Changing a nanobody against a histidine kinase domain protein

The target is a signal transduction histidine kinase dimerisation/phosphoacceptor domain-containing protein from Chloroflexota.

Target sequence: MAEHHQAPDSHPWAELTAPQTLSLLLHELYAPVSALGDQVSRLTDETLDDGERTEIIGHMRARIDDLSRLVVLLKRYLDDYPMPD

Starting nanobody, numbered sequentially rather than by an antibody scheme: DVQLVESGGGLVQAGGSLRLSCAASGFTDSTIIEYWGRQAPGKGREWVSGIASASGFTAYASSVKGRFTISRDNAKNTLYLQMNNLKPEDTALYYCVKLAFPSGSSPYDPEYKVYWGQGTQVTVSS

Folding the sequences together gives this model.
Amino acid sequence: MAEHHQAPDSHPWAELTAPQTLSLLLHELYAPVSALGDQVSRLTDETLDDGERTEIIGHMRARIDDLSRLVVLLKRYLDDYPMPD
Amino acid sequence: DVQLVESGGGLVQAGGSLRLSCAASGFTDSTIIEYWGRQAPGKGREWVSGIASASGFTAYASSVKGRFTISRDNAKNTLYLQMNNLKPEDTALYYCVKLAFPSGSSPYDPEYKVYWGQGTQVTVSS
């Protein structure tokens, strides 16, 4: 086991409560969403050349990938979270 | 090779202040969440404060809210915990934790890694 996985028996956020975990993860979603909004606004600039437009679209794809990773992580957290009766 | 190294711990009188640092080196992964935890002798691990990496949103355990401040210097890749008005019950080994997506992690089936530091001791005398 490499050094970065040294914590025995621990889920990576086992010390956090569900509200703390959800609060941190949900706020992490805000950054890529905000970036996408800004990038959409930049695409409305009719003075953009094809190279600039392609670059912005590439950045938008990266932000969508960021969102996908976070959504899957959150889904796994919720699927694994023990629910009280 | 990824390292998290805590520093800034020590012995301090009640009411005093300390600033903990957690320096990350060799790190290429995309950090999601960083936090400070602590473990007092004979007790379980307790989460103290966390920060969401991209947004900068911070959260605190109720026992430290208003006294501790978490912050981050992105240029130095260093996480801080400013601890004010320290109390004897704050005595513990303080450690930093980093949750990250490795470079190249799939957006549809992402893997993640958890990194732990070795900890820095804080002792608060009455």

All structures and outcomes here come from comparing computer predictions, and none is measured.

Does glutamate in place of Asp109, with proline in place of Val114, weaken the nanobody's binding? Yes, predicted binding is weaker, so the starting design stays. In the CDR3 loop, Asp109 originally forms a salt bridge with the target's Arg76, and Val114 rests against its Pro12. The variant cannot be placed reliably, so contacts do not explain the loss.

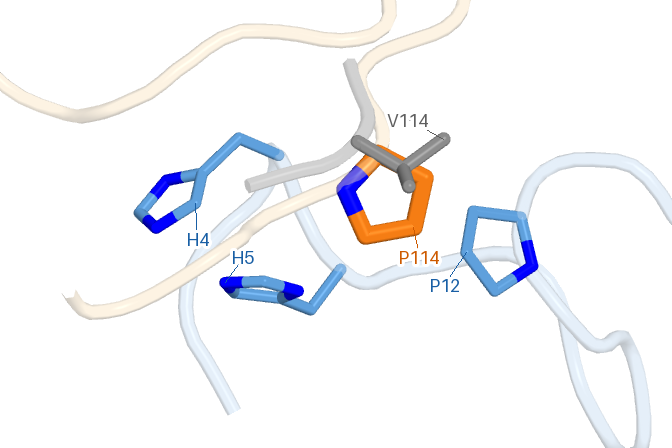
Proline in place of Val114, overlaid on the earlier pose near target His4, His5 and Pro12, with the old side chain gray, the new orange and the target's residues blue. Each close-up shows one of several predicted models, with close polar atoms joined by dashes; the text follows the consensus of the predictions, so the two can differ.

With valine in place of Asp109 and phenylalanine in place of Tyr112, does the binder hold on any differently? Yes, its predicted hold is far weaker, with no dependable binding position. Valine cannot keep the salt bridge to target Arg76, a plausible cost, though Tyr112, which lay against target Pro12 and Leu73, also loses its hydroxyl.

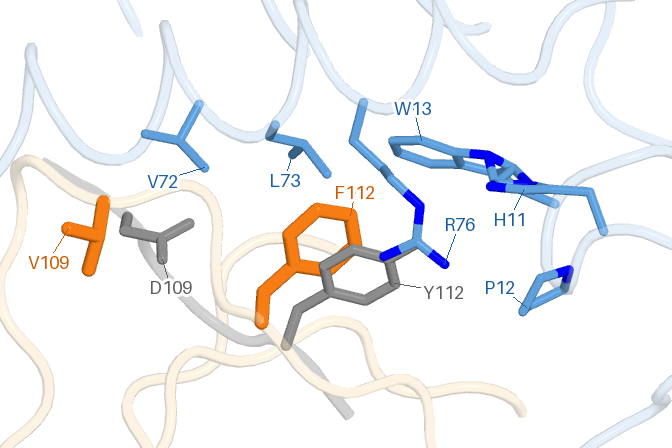
Phenylalanine at 112 and valine at 109, near target Pro12, Leu73 and Arg76.

How do leucine in place of Ser53 and lysine in place of Ser55 alter the interaction? They diminish it in the prediction. These CDR2 serines originally make hydrogen bonds, Ser53 through its backbone to target Glu28 and Ser55 to the backbone of target His27. Larger residues may fit poorly, but the variant's placement is uncertain.

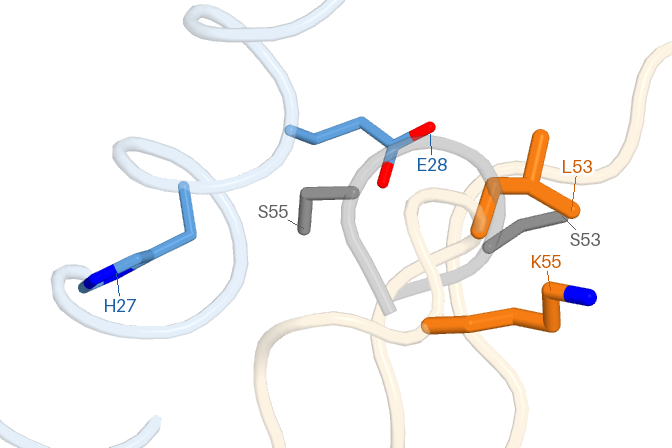
Lysine at 55 and leucine at 53, overlaid on the earlier pose beside target His27 and Glu28.

Do alanine in place of Gly50 and phenylalanine in place of Leu99 make a weaker binder? No, a stronger one is predicted, and it becomes the best design so far. In CDR3, Leu99 lay against target Trp13, whereas phenylalanine meets His11 and Pro12. The binder shifts, bringing its Ile32, Ile33 and Tyr35 to that proline and taking Ile33 off target Leu24 and Leu25. Aromatic rings stack well on proline, which may explain the gain, although position 50, only grazing the target before and after, could contribute.

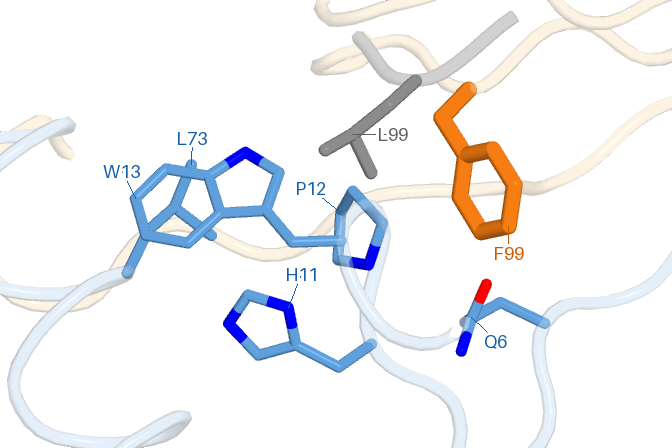
Phenylalanine in place of Leu99, near target His11, Pro12 and Trp13.

If this design takes lysine in place of Ser55 and leucine in place of Tyr112, does its hold change? Yes, it is predicted to loosen greatly. Lysine loses serine's contacts with target His27 and Glu28. Leucine keeps target Leu73 but trades Ser10, His11 and Pro12 for Trp13, and the binder shifts, undoing the new CDR1 contacts with target Pro12.

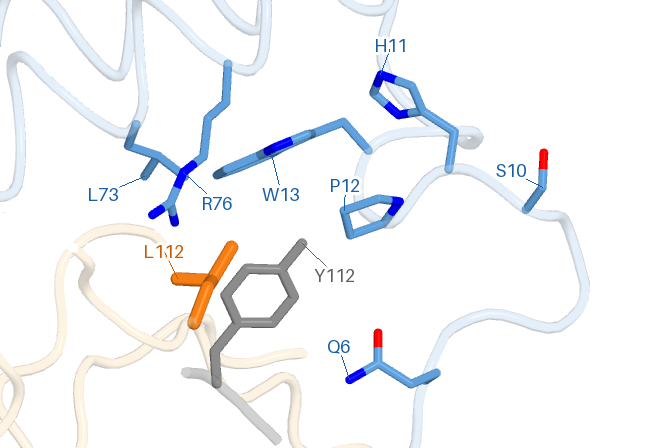
Leucine in place of Tyr112, near target Ser10, Pro12, Trp13 and Leu73.

What do phenylalanine in place of Ile32, glycine in place of Ala50 and valine in place of Ser105 do to the interaction? The modelled interaction is greatly diminished. Beforehand, Ile32 touches target Pro12, Ala50 grazes target Leu16, and the Ser105 backbone bonds to target Arg69. No trustworthy arrangement emerges afterward, leaving the cause open.

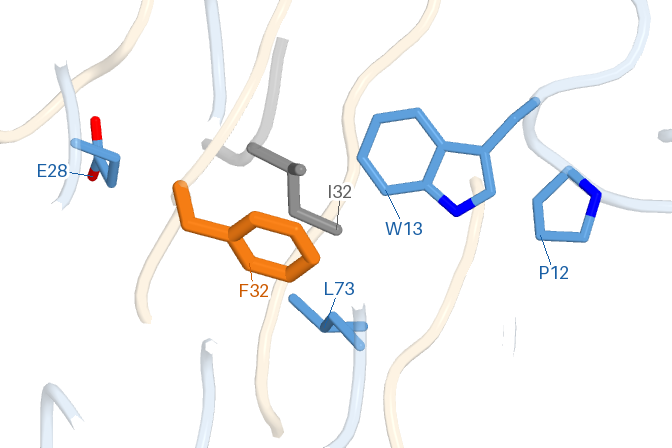
Phenylalanine in place of Ile32, near target Pro12, Trp13 and Leu73.

Is binding weaker with leucine in place of Lys113 and asparagine in place of Tyr115? Yes, far weaker by prediction. Neither CDR3 position touches the target steadily before or after, yet the binder moves, its Ile32 and Ile33 leaving target Pro12 and its Ser55 losing a hydrogen bond to target Glu28. The effect may be indirect, through loop shape.

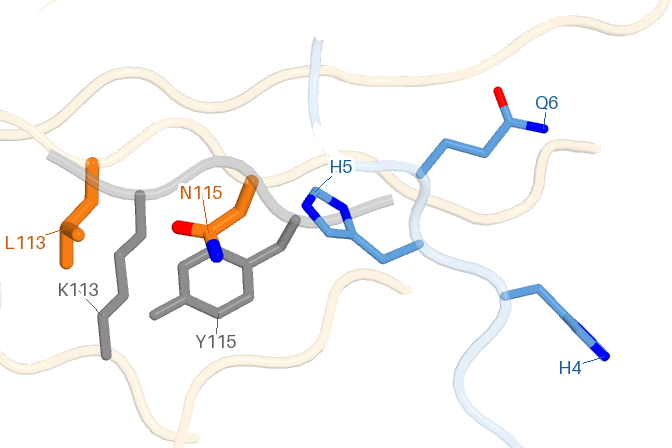
Leucine at 113 and asparagine at 115, near target His4, His5 and Gln6.

Does the binder grip differently with leucine in place of Ala54 and lysine in place of Val114? Yes, it is predicted to grip better, and both changes carry forward. Ala54 had no steady contact, while leucine reaches from CDR2 to the target's helical residues Glu28, Pro32, Asp66 and Leu70, and its backbone bonds to Glu28. Filling this partly nonpolar space probably helps. Position 114 only brushes the target's N-terminal strand either way, but the changes are not tested separately.

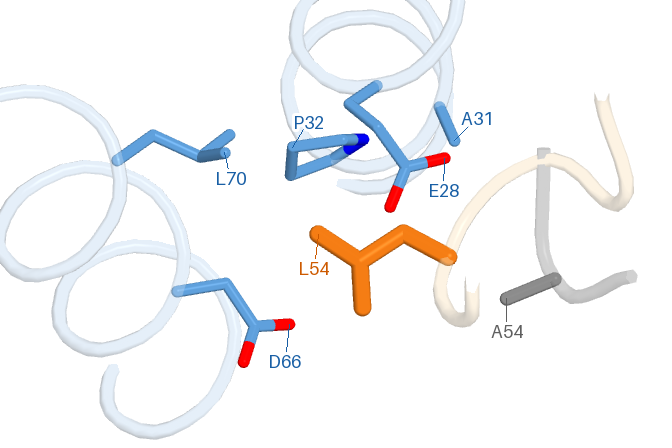
Leucine in place of Ala54, among target Glu28, Pro32, Asp66 and Leu70.

How does the interaction respond to leucine in place of Ile32 and isoleucine in place of Ala52? It is predicted to weaken sharply. Leu32 keeps target Pro12 and adds Leu73, while Ile52 still meets target Leu24 and Glu28. However, the binder's Leu54 loses target Glu28, and its Trp47 loses a hydrogen bond to target Glu15. Extra bulk at 52 may displace its neighbours.

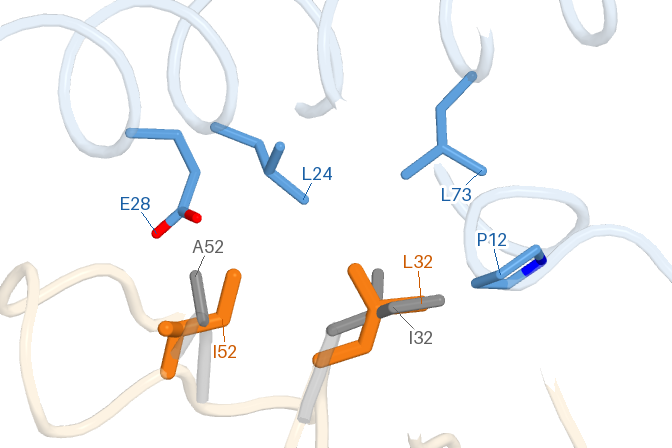
Leucine at 32 and isoleucine at 52, near target Pro12, Leu24, Glu28 and Leu73.

Do glycine in place of Ala50 and leucine in place of Phe99 weaken binding? Yes, computed binding is far weaker, with no reliable placement. This reversal of the fourth step removes the ring lying on target His11 and Pro12 and the methyl group near target Leu16. It supports keeping the pair without showing which matters more.

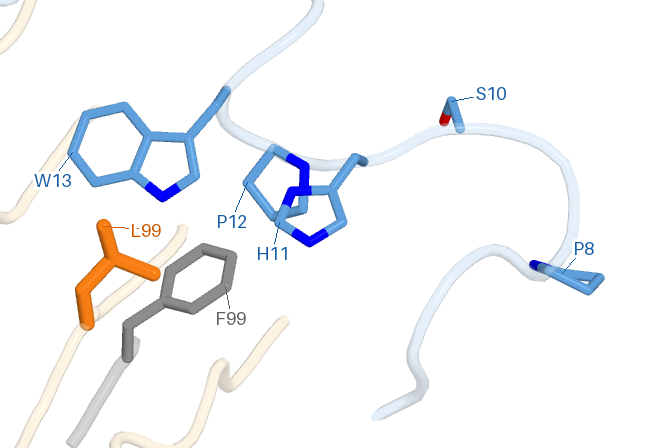
Leucine in place of Phe99, near target His11, Pro12 and Trp13.

With asparagine in place of Tyr35 and isoleucine in place of Tyr112, is the hold any different? Not really; it is predicted to be about the same, and the changes are not kept. Asn35 gives up tyrosine's hydrogen bond to the target's Pro12 backbone and its contact with target Glu15. Ile112 stays on target Pro12 and exchanges Leu73 for Pro8. Neither tyrosine seems indispensable, although one change might offset the other.

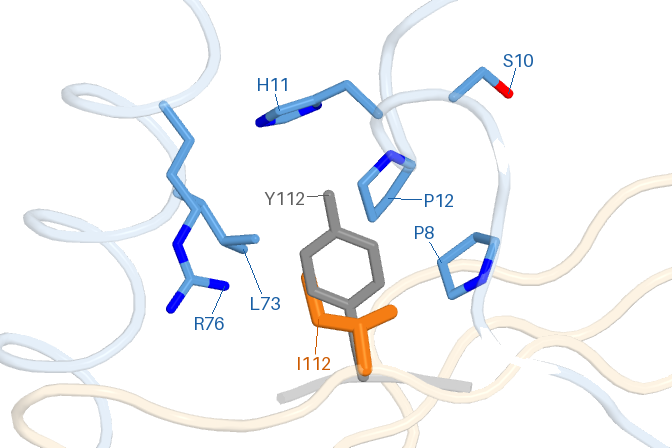
Isoleucine in place of Tyr112, near target Pro8, Pro12 and Leu73.

What happens to the interaction with proline in place of Asp109 and phenylalanine in place of Tyr112? It is greatly diminished in the model. Phenylalanine retains target Pro12 and Leu73 and adds Arg76, but proline loses the salt bridge to that arginine and finds no steady partner. The missing charge pair is the likelier cause, though proline may also distort the loop.

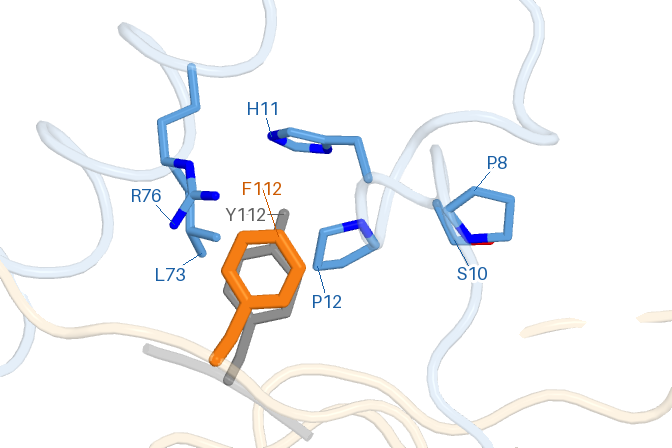
Phenylalanine in place of Tyr112, near target Pro12, Leu73 and Arg76.

Do valine in place of Ile32 and threonine in place of Ser55 give a weaker binder? Yes, a far weaker one is predicted. Valine still touches target Pro12, and threonine preserves serine's contacts with target His27 and Glu28, hydrogen bonds included. The binder's Leu54 slips off target Pro32, but the contacts hardly explain so large a drop.

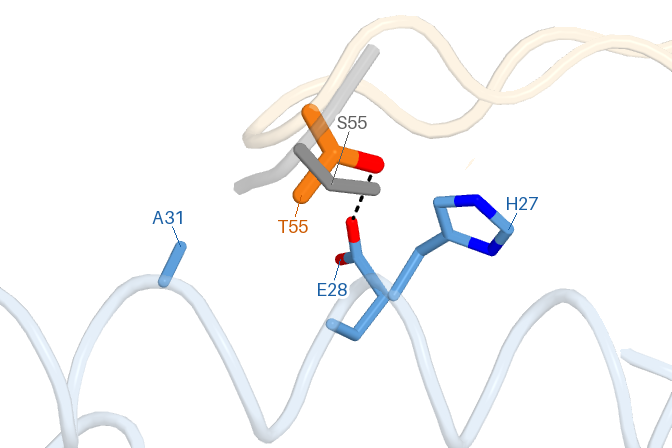
Threonine in place of Ser55, beside target His27, Glu28 and Ala31.

Does the grip change with phenylalanine in place of Tyr35 and asparagine in place of Ser55? Yes, it is expected to be much poorer. Phenylalanine lacks the hydroxyl for bonding to the target's Pro12 backbone, and asparagine may crowd serine's place against target His27 and Glu28. The earlier tolerated loss of Tyr35 points toward position 55, but no dependable structure confirms this.

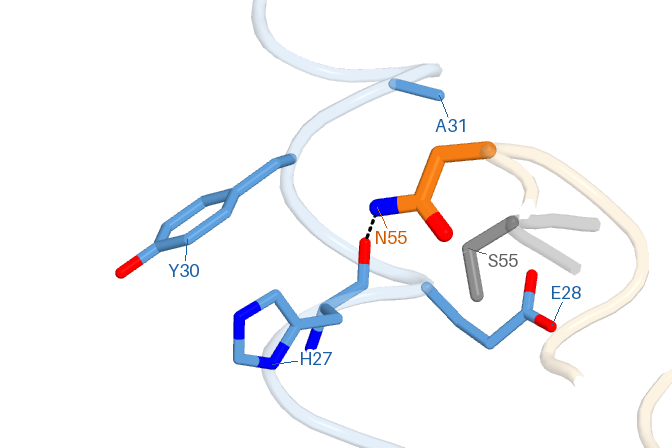
Asparagine in place of Ser55, beside target His27, Glu28 and Tyr30.

How do glycine in place of Ser53, arginine in place of Pro107 and tyrosine in place of Lys113 affect the interaction? They enhance it in the prediction, and all join the best design so far. Pro107 rested against target Asp65 and Arg69, whereas positively charged arginine forms a salt bridge with Asp65 and lies against Ser68. Tyr113 settles on target His5 and Gln6, where lysine only brushed Gln6. Position 53 still just grazes target Glu28, and the binder's Ser105 gains a hydrogen bond to target Arg69. Charge pairing and added packing both plausibly help, but no change is isolated.

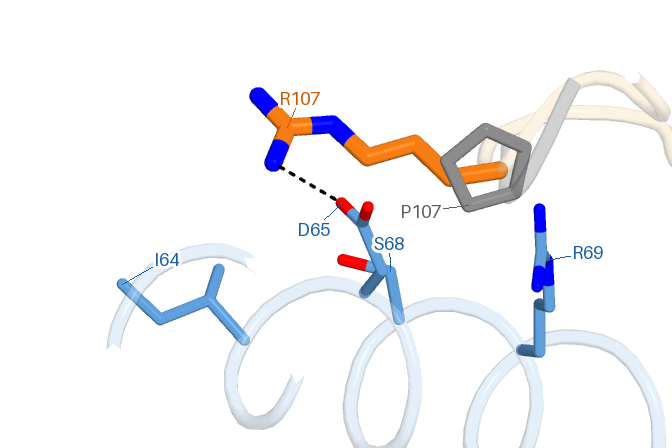
Arginine in place of Pro107, near target Asp65, Ser68 and Arg69.

Is the binder weaker with methionine in place of Ile32, tyrosine in place of Phe57 and aspartate in place of Tyr113? Yes, predicted binding falls steeply. Met32 leaves target Pro12 for Arg69 and Leu70, and Asp113 loses target His5 and Gln6. Tyr57 gains a hydrogen bond to target Ser23, but the binder shifts and sheds other contacts with target Pro12 and Glu15, which may outweigh it.

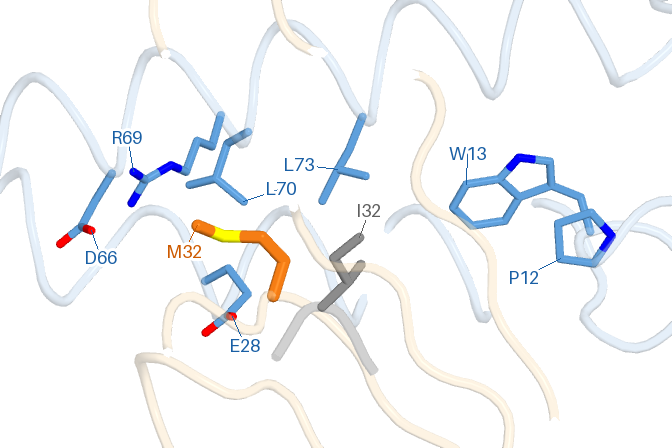
Methionine in place of Ile32, near target Pro12, Arg69, Leu70 and Leu73.

Given aspartate in place of Ser55, lysine in place of Arg107 and serine in place of Tyr113, does the binder hold on differently? Yes, its modelled hold is far weaker, and its position is uncertain. Aspartate could repel target Glu28, to which serine bonded, and Ser113 lacks the ring that covered target His5 and Gln6. Whether lysine still pairs with target Asp65 is unknown.

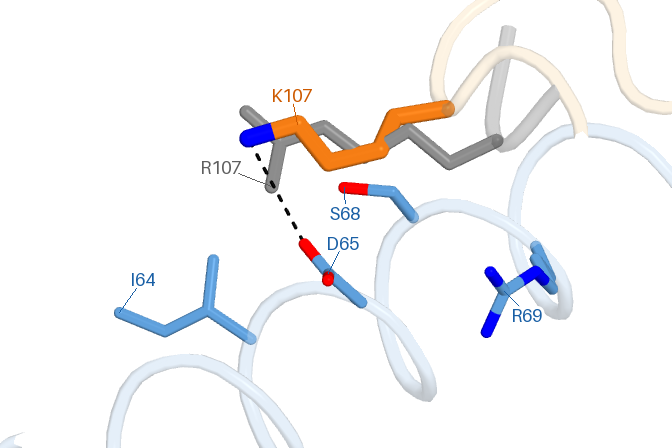
Lysine in place of Arg107, near target Asp65, Ser68 and Arg69.

The best design overall comes from the fifteenth step and is predicted to bind far better than the start. Its changes are Ala50, Gly53, Leu54, Phe99, Arg107, Tyr113 and Lys114.

Final sequence: DVQLVESGGGLVQAGGSLRLSCAASGFTDSTIIEYWGRQAPGKGREWVSAIAGLSGFTAYASSVKGRFTISRDNAKNTLYLQMNNLKPEDTALYYCVKFAFPSGSSRYDPEYYKYWGQGTQVTVSS

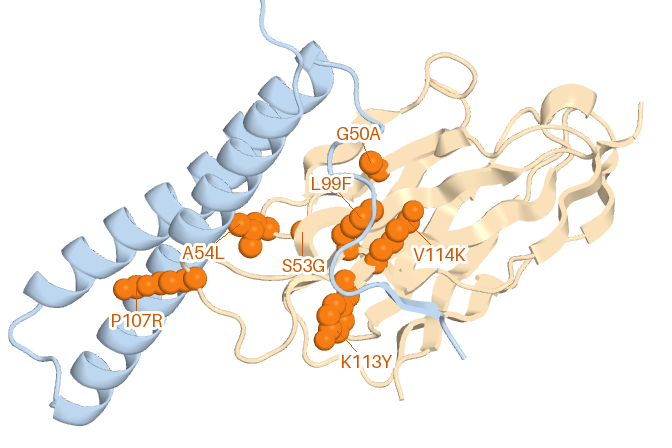
The final complex, with the target pale blue, the binder pale orange and side chains that differ from the start as orange spheres.

The predictions favor nonpolar and aromatic side chains around the target's Pro12 and Leu73, supplied by the binder's Ile32, Ile33, Phe99, Phe101 and Tyr112. The binder's Trp47 covers target Glu15, Leu16 and Gln20, its Phe57 covers Ser23, Leu24 and His27, and its Tyr113 meets the N-terminal strand. Near target Glu28, they favor leucine at 54 among small residues at 52, 53 and 55. They also favor complementary charges, with Arg107 facing target Asp65 and Asp109 facing target Arg76.

The predictions argue against replacing the binder's Ile32, Ser55 or Asp109, even with similar residues, and against changes that draw CDR1 off target Pro12, including those at positions with no target contact. Every step combines changes, so these preferences for individual positions remain inferences.